The binder covers a patch of a DUF427 domain-containing protein where short helical stretches meet strands and loops, with acidic side chains lying beside aromatic and aliphatic ones. The binder is a nanobody, and both chains are numbered sequentially, not by an antibody scheme.

Target: MTTPASHPKTTGTSGGHRVDVERGAQHVTVTIDGRVVAESTRPLLVHETGLPVRYYLPPEDVDLTLFEPTDTHTICPFKGEAAYWTYRGQAGEGAEPRPDVVWAYPQPIEKVSEIKDHLSFYDEVAKIDVAE

Starting nanobody: QVQLVESGGGLVQAGGSLRLSCAASGATDSISRMTWFRQAPGKEREFVAAVNWRTGMTTYLPSVKGRFTISRDNAKNTVYLQMSSLKPEDTAVYYCGGVRKGSLRTRDEADYWGQGTQVTVSS

A model of the two together, with the target as the first chain:
């Protein structure tokens, strides 16, 4: 799985692709399988050429006890190497795993250093509710 | 940086109650999550309960849910595990773990560890 940062076109940077990080104040709630797994009022909004805005949340605003790290890694030329987590639910629950539903950049490239260790979610699996 | 000290363990009869404490000292404002783990003889250490330091959100091992309650005292930088309806299967060394802000550690991990307190439940 590549990063969700598919790039339909480039603008404004080396090669025309832009990645801009904006500090937000939106109230973001993330739900997987009917459970709230994250709630934050401190999202980073990542604006990428040709993509909808992506919300990256501080790790302390995500209930990481519901997730397990996986060996999946991908390379984004504009953000760096992404690491992934799989949703497992509560310990011993026996929930269907949702593989690689969460990613972060533990060592992002310098231009987007602000996103270091912030977590983002695949919206095909996670329901992401944003209130202004 | 952060030092964690558990207390409150001991011997108790089945059906009884104990309250464990985990006192944090040092750079405690850097903690984002506190977790209780336990390790029975011959078994791997297992997650028991966690509380998010900022939100108060709690998570429990299903086998203890409804019997154990994790809570915090903000003024004392202390986390408690109130254990009731204790069973012999709850016999273990109980460890307190802390996760620092910005850390990507999941349920079975911690940045800081206490030395543990023994809980023994007799039948």
């Amino acid at each position: 799985m590549t990063t969700p940062a598919s790039h339909p076109k480039t603008t404004g940077t080396s090669g025309g692709h832009r990645v801009d990080v904006e500090r937000g104040a939106q109230h973001v709630t993330v739900t997987i399988d009917g459970r709230v797994v994250a709630e934050s009022t401190r999202p980073l909004l990542v604006h990428e050429t040709g993509l909808p805005v992506r919300y990256y949340l501080p790790p302390e605003d995500v209930d990481l006890t519901l997730f397990e790290p996986t060996d999946t890694h991908t390379i984004c030329p504009f953000k760096g190497e992404a690491a992934y987590w799989t949703y497992r639910g509560q310990a011993g629950e026996g929930a269907e795993p949702r593989p690689d539903v969460v990613w972060a950049y533990p060592q992002p490239i310098e231009k987007v250093s602000e996103i270091k260790d912030h977590l983002s979610f695949y919206d095909e699996v996670a329901k992401i509710d944003v209130a202004e | 940086q952060v030092q964690l000290v558990e207390s409150g363990g001991g011997l108790v009869q089945a059906g009884g109650s104990l309250r464990l404490s985990c006192a944090a000292s040092g750079a405690t404002d850097s903690i984002s999550r506190m977790t209780w783990f336990r390790q029975a003889p011959g078994k791997e250490r297992e997650f028991v309960a966690a509380v998010n330091w900022r939100t108060g959100m709690t998570t429990y091992l299903p086998s203890v849910k409804g019997r154990f309650t994790i809570s915090r005292d903000n003024a004392k930088n202390t986390v408690y595990l109130q254990m009731s309806s204790l069973k012999p299967e709850d016999t273990a060394v109980y460890y307190c773990g802390g996760v620092r802000k910005g850390s990507l550690r999941t349920r079975d991990e911690a940045d800081y560890w206490g030395q543990g307190t023994q809980v023994t439940v007799s039948s």

All structures and binding effects here are computed estimates that only experiments could confirm. Each design makes one change to the baseline, meaning the best design so far.

Q: The binder's R107, in CDR3, hydrogen-bonds to the backbone of target T65 and G89 and lies against T65 and A91. Would R107->M be a gain or a loss for binding?

A: A large predicted loss. The variant has no reliable modelled position on the target. Methionine is long and flexible but lacks arginine's hydrogen-bond donors, which probably anchor this loop.

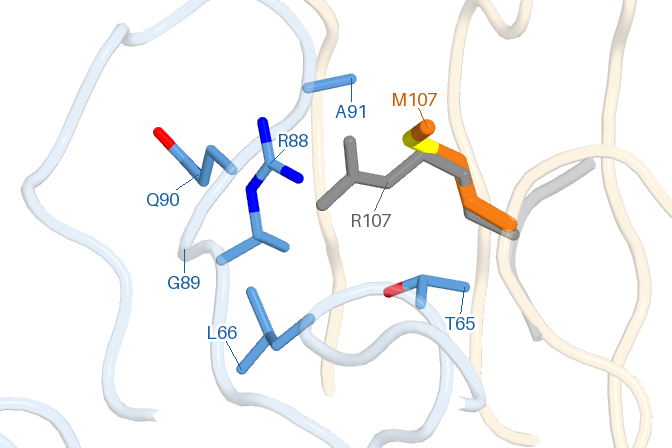
R107->M near target T65, G89 and A91, with the old side chain gray, the new one orange and target residues blue. Dashes in these pictures mark polar contacts in a single prediction; the discussion ignores those that don't recur across predictions.

Q: In CDR1, the binder's R33 rests against target T65. Is the R33->H variant better, worse or tied?

A: Far worse, by prediction, with no trustworthy placement. Histidine is shorter and mostly uncharged, so it may lack the reach or the charge that suits this acidic neighbourhood.

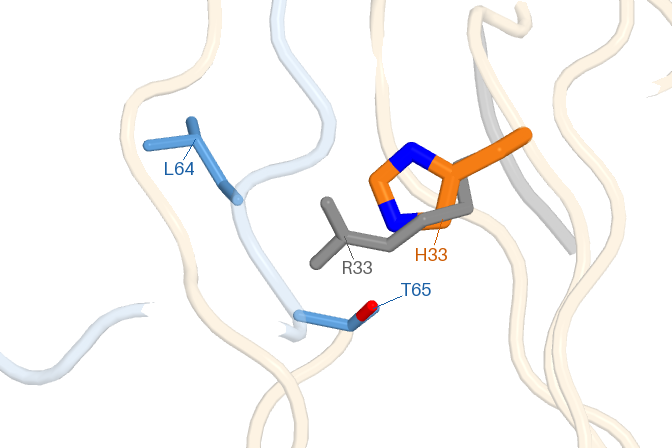
R33->H beside target L64 and T65.

Q: The binder's T106, in CDR3, sits against target F67 and P69. In what direction, if any, would T106->S move binding?

A: Downward, in the prediction. Serine keeps the contact with P69 but loses F67, probably because it lacks threonine's methyl group. Elsewhere, binder S32 gains contact with target E60, while binder M57 and T59 lose their contact and hydrogen bond, respectively, with target D63.

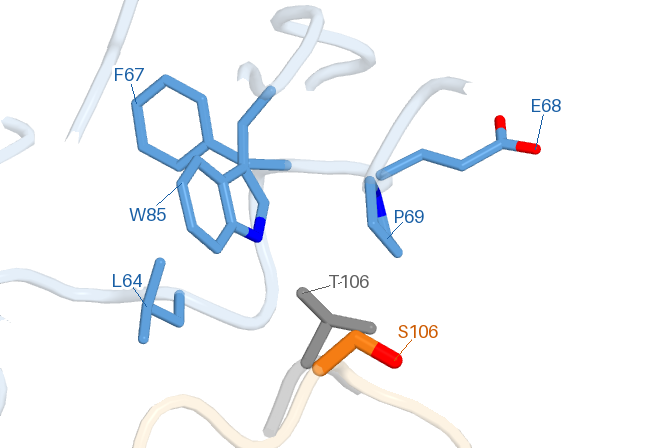
T106->S with target F67, E68 and P69.

Q: Binder R107 reaches the backbone of target T65 and G89. Would the R107->G variant outcompete the baseline?

A: No, it is predicted to lose heavily, and its placement is uncertain. Removing the side chain gives up both the hydrogen bonds and the contact surface, and may also loosen CDR3.

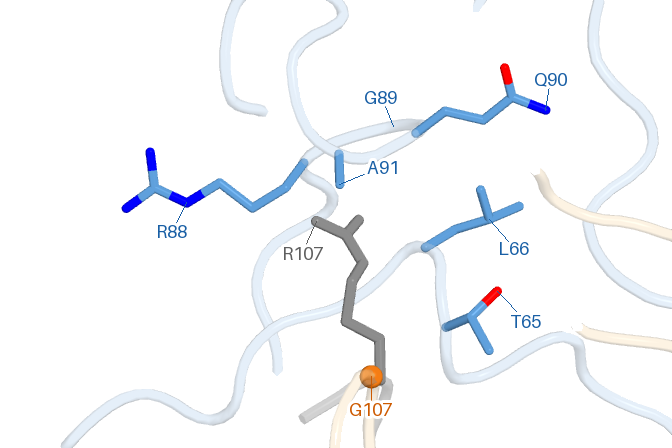
R107->G near target T65, G89 and A91.

Q: The binder's L104, in CDR3, nestles among target P59, W85, D117 and L119. If the baseline acquires L104->F, which way would binding move?

A: Most likely sharply downward, as no dependable complex is predicted. Phenylalanine is still hydrophobic, but its broad, rigid ring may not fit the space that leucine occupies.

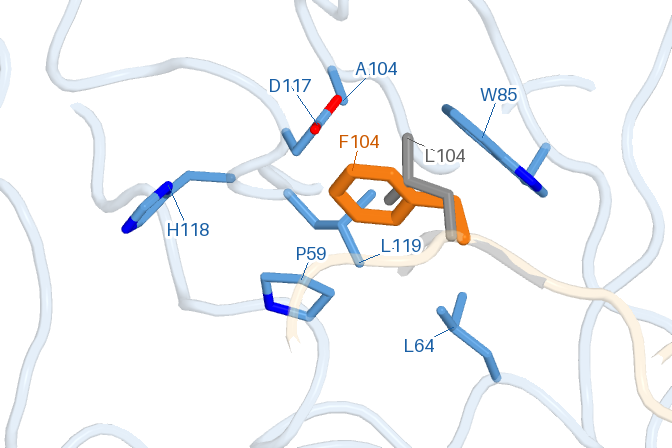
L104->F laid onto the earlier design's pose, among target P59, W85, D117 and L119.

Q: Binder S103, also in CDR3, only grazes target P59 and L64. How would S103->A change engagement with the target?

A: It greatly weakens predicted engagement, leaving no reliable pose. Such light contacts do not explain the result. The hydroxyl may help hold the loop's own shape.

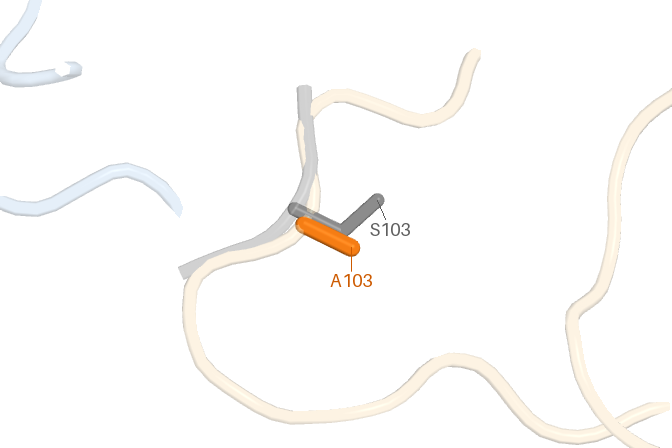
S103->A, with no target residue close enough to be drawn.

Q: Binder T106 meets target F67 and P69. Would T106->I be a gain or a loss?

A: A large computed loss, with no convincing fit to the target. Isoleucine branches as threonine does, but it extends one carbon further and may crowd those rings.

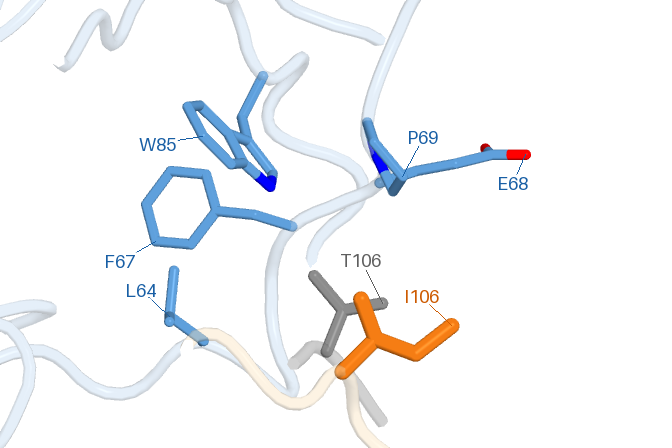
T106->I with target F67, P69 and W85.

Q: The binder's G102, in CDR3, makes a backbone hydrogen bond to target E60. Is G102->D better, worse or a tie?

A: Better, in the prediction, and it becomes the baseline. The aspartate only brushes target P59 and D117, and the glycine's hydrogen bond is gone. Binder S32 and K101 now lie against target E60, while binder T59 loses its hydrogen bonds to target D63 and T65.

An added negative charge near acidic residues is not an obvious advantage, and its own contacts do not explain the gain. It may instead favor a loop shape that seats its neighbours better.

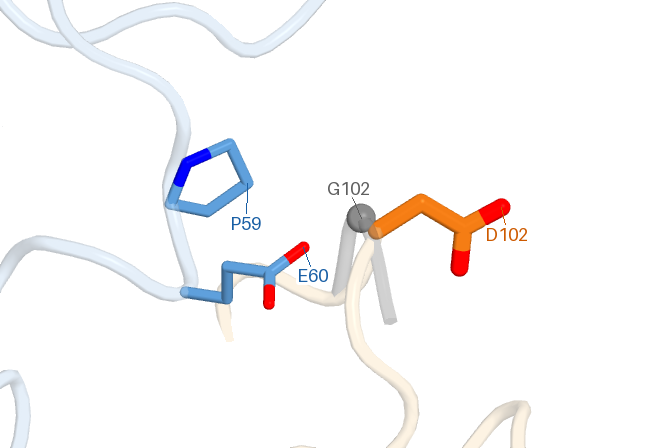
G102->D beside target P59 and E60.

Q: The binder's D102 sits at the edge of target P59 and D117. In what direction would D102->L move binding?

A: Steeply downward, by prediction, and the binder can no longer be placed with confidence. Leucine is similar in shape but nonpolar. Since glycine and aspartate both fare better, a hydrophobic side chain seems ill suited here.

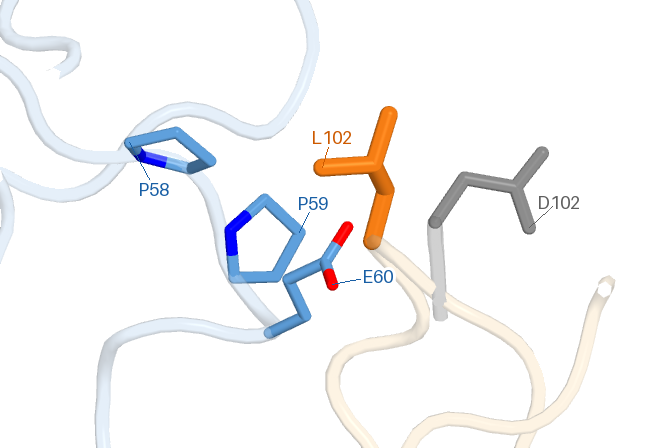
D102->L laid onto the earlier design's pose, near target P58, P59 and E60.

Q: In the current baseline, binder R107 still bonds to the backbone of target T65 and G89. Would R107->L outcompete it?

A: No, it is expected to fall far behind, with no credible pose. Leucine offers hydrophobic surface, but like methionine it has no side-chain donor for backbone oxygens.

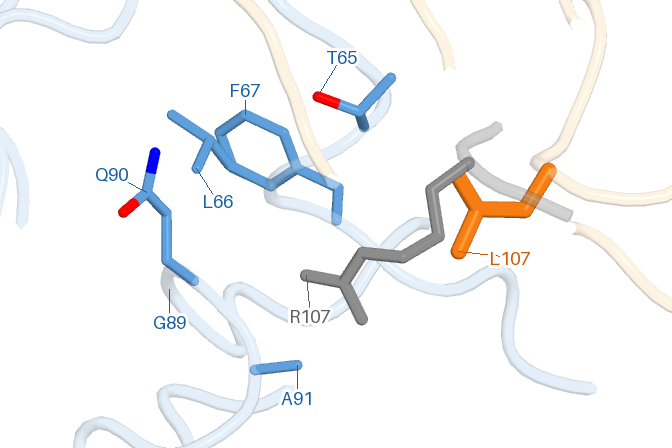
R107->L near target T65, G89 and A91.

Q: Besides its hydrogen bonds, binder R107 lies along target T65 and A91. Supposing the baseline acquires R107->P, which way would binding go?

A: Far downward, most likely, since the modelled placement is again unreliable. Proline constrains the backbone, but the simpler inference is the one shared with methionine, glycine and leucine: none can replace arginine's hydrogen bonds.

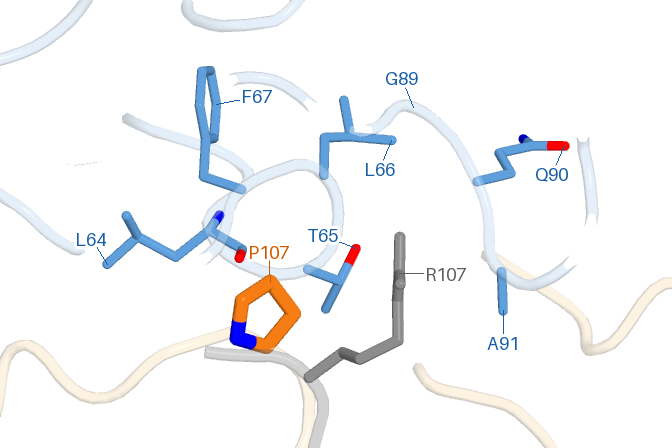
R107->P laid onto the earlier design's pose, near target T65, G89 and A91.

Q: Binder T106 presses against target F67 and P69. How would T106->V change engagement?

A: It leaves predicted engagement about the same, so the baseline keeps threonine. Valine touches the same target residues with nearly the same shape, suggesting that the hydroxyl is dispensable. With serine apparently too small and isoleucine too large, size seems to decide this position.

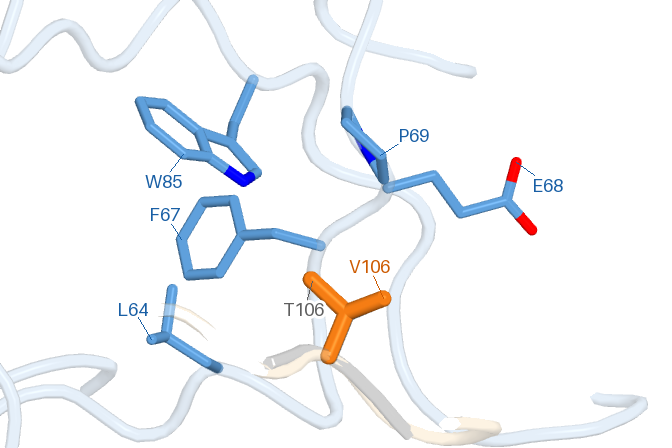
T106->V with target F67, E68 and P69.

Q: The binder's T59, in CDR2, now makes only glancing contact with target D63, T65 and Q90. Would T59->Y be a gain or a loss?

A: A predicted loss, even though tyrosine hydrogen-bonds to D63 and lies against D63 and T65. The added contacts do not account for this. Fitting the ring may carry a cost, such as displacing water from the aspartate.

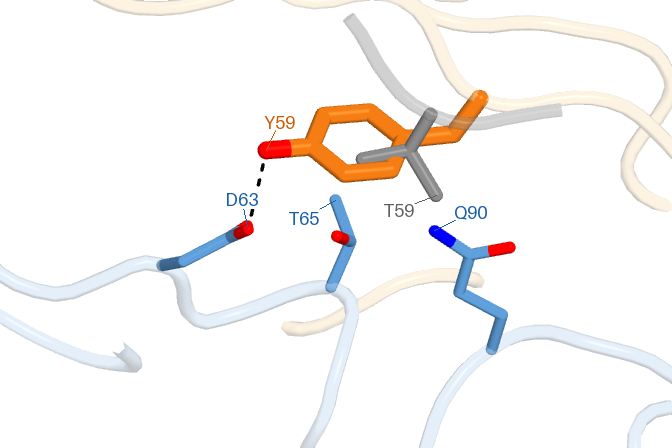
T59->Y with target D63, T65 and Q90.

Q: Binder R33 leans on target T65. Is R33->K better, worse or tied?

A: Much worse, as computed, with no dependable pose. Lysine keeps the positive charge, so charge alone appears insufficient. Both lysine and histidine lack arginine's full reach and flat guanidinium group, which may matter against the target or within the nanobody itself.

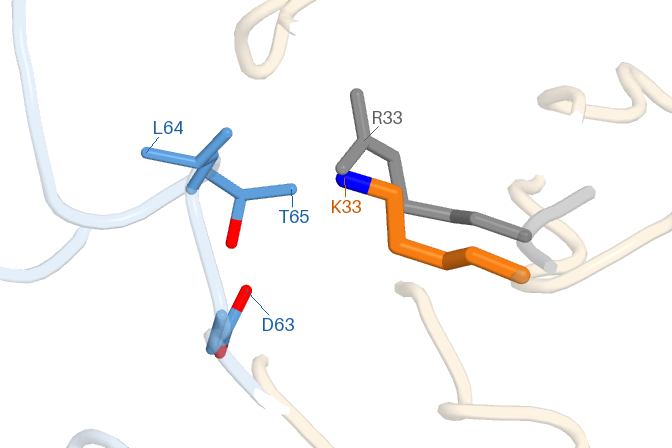
R33->K near target D63, L64 and T65.

Q: Binder L104 is surrounded by target P59, W85, D117 and L119. In what direction would L104->I move binding?

A: Upward, in the prediction, and the change is kept. Isoleucine retains W85, D117 and L119 and exchanges P59 for target L64. It has leucine's volume but branches closer to the backbone. Taken with phenylalanine's result, this suggests a snug hydrophobic site that is sensitive to shape.

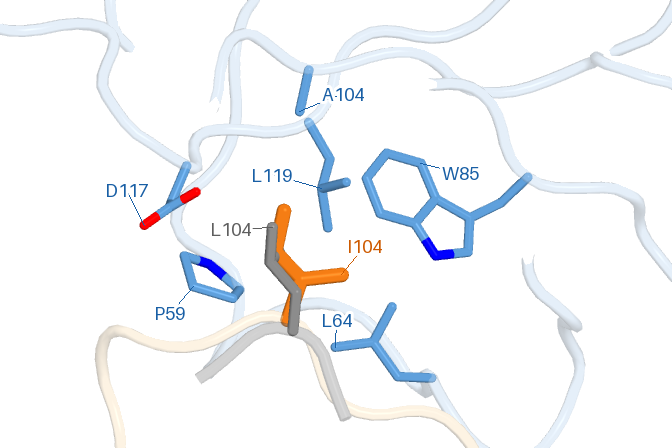
L104->I among target P59, L64, W85, D117 and L119.

The best design overall carries G102->D and L104->I. It is predicted to bind far better than the starting nanobody, and its interface is modelled with confidence.

Final nanobody: QVQLVESGGGLVQAGGSLRLSCAASGATDSISRMTWFRQAPGKEREFVAAVNWRTGMTTYLPSVKGRFTISRDNAKNTVYLQMSSLKPEDTAVYYCGGVRKDSIRTRDEADYWGQGTQVTVSS

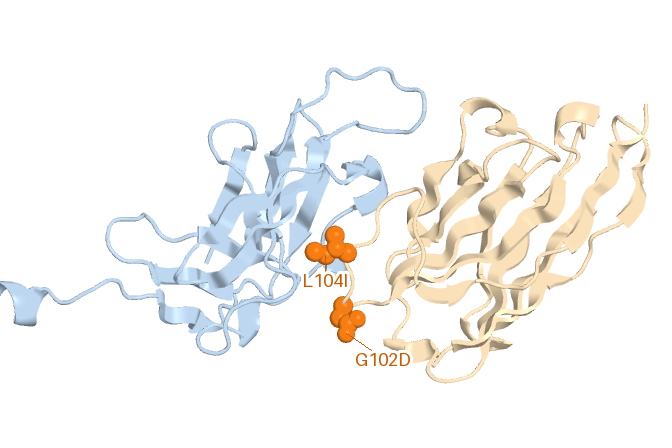
The final complex, with the target pale blue, the binder pale orange and the side chains that differ from the start as orange spheres.

The predictions favor an interface carried largely by the binder's CDR3. Position 104 wants a branched aliphatic side chain, best of those tried isoleucine, against target L64, W85, D117 and L119. Position 106 wants the compact shape of threonine or valine against target F67 and P69. Position 107 wants arginine to reach the backbone of target T65 and G89. Aspartate at 102 and serine at 103 are favored despite little direct contact, perhaps because they shape the loop.

Beyond that core, the predictions favor arginine at binder position 33, against target T65. In the final model, binder S32 and K101 flank target E60, with K101 also bonding to it backbone to backbone. Binder R54 forms a salt bridge with target D61, and framework P62 rests on target A91 and G92, although no change tests these supporting positions.

The predictions argue against replacing R33 or R107, even with lysine at 33, and against an aromatic ring at binder position 59 or 104. They also disfavor leucine at 102, alanine at 103, and a side chain larger or smaller than threonine at 106. On this surface, close fit and well-placed hydrogen bonds appear to count for more than added bulk.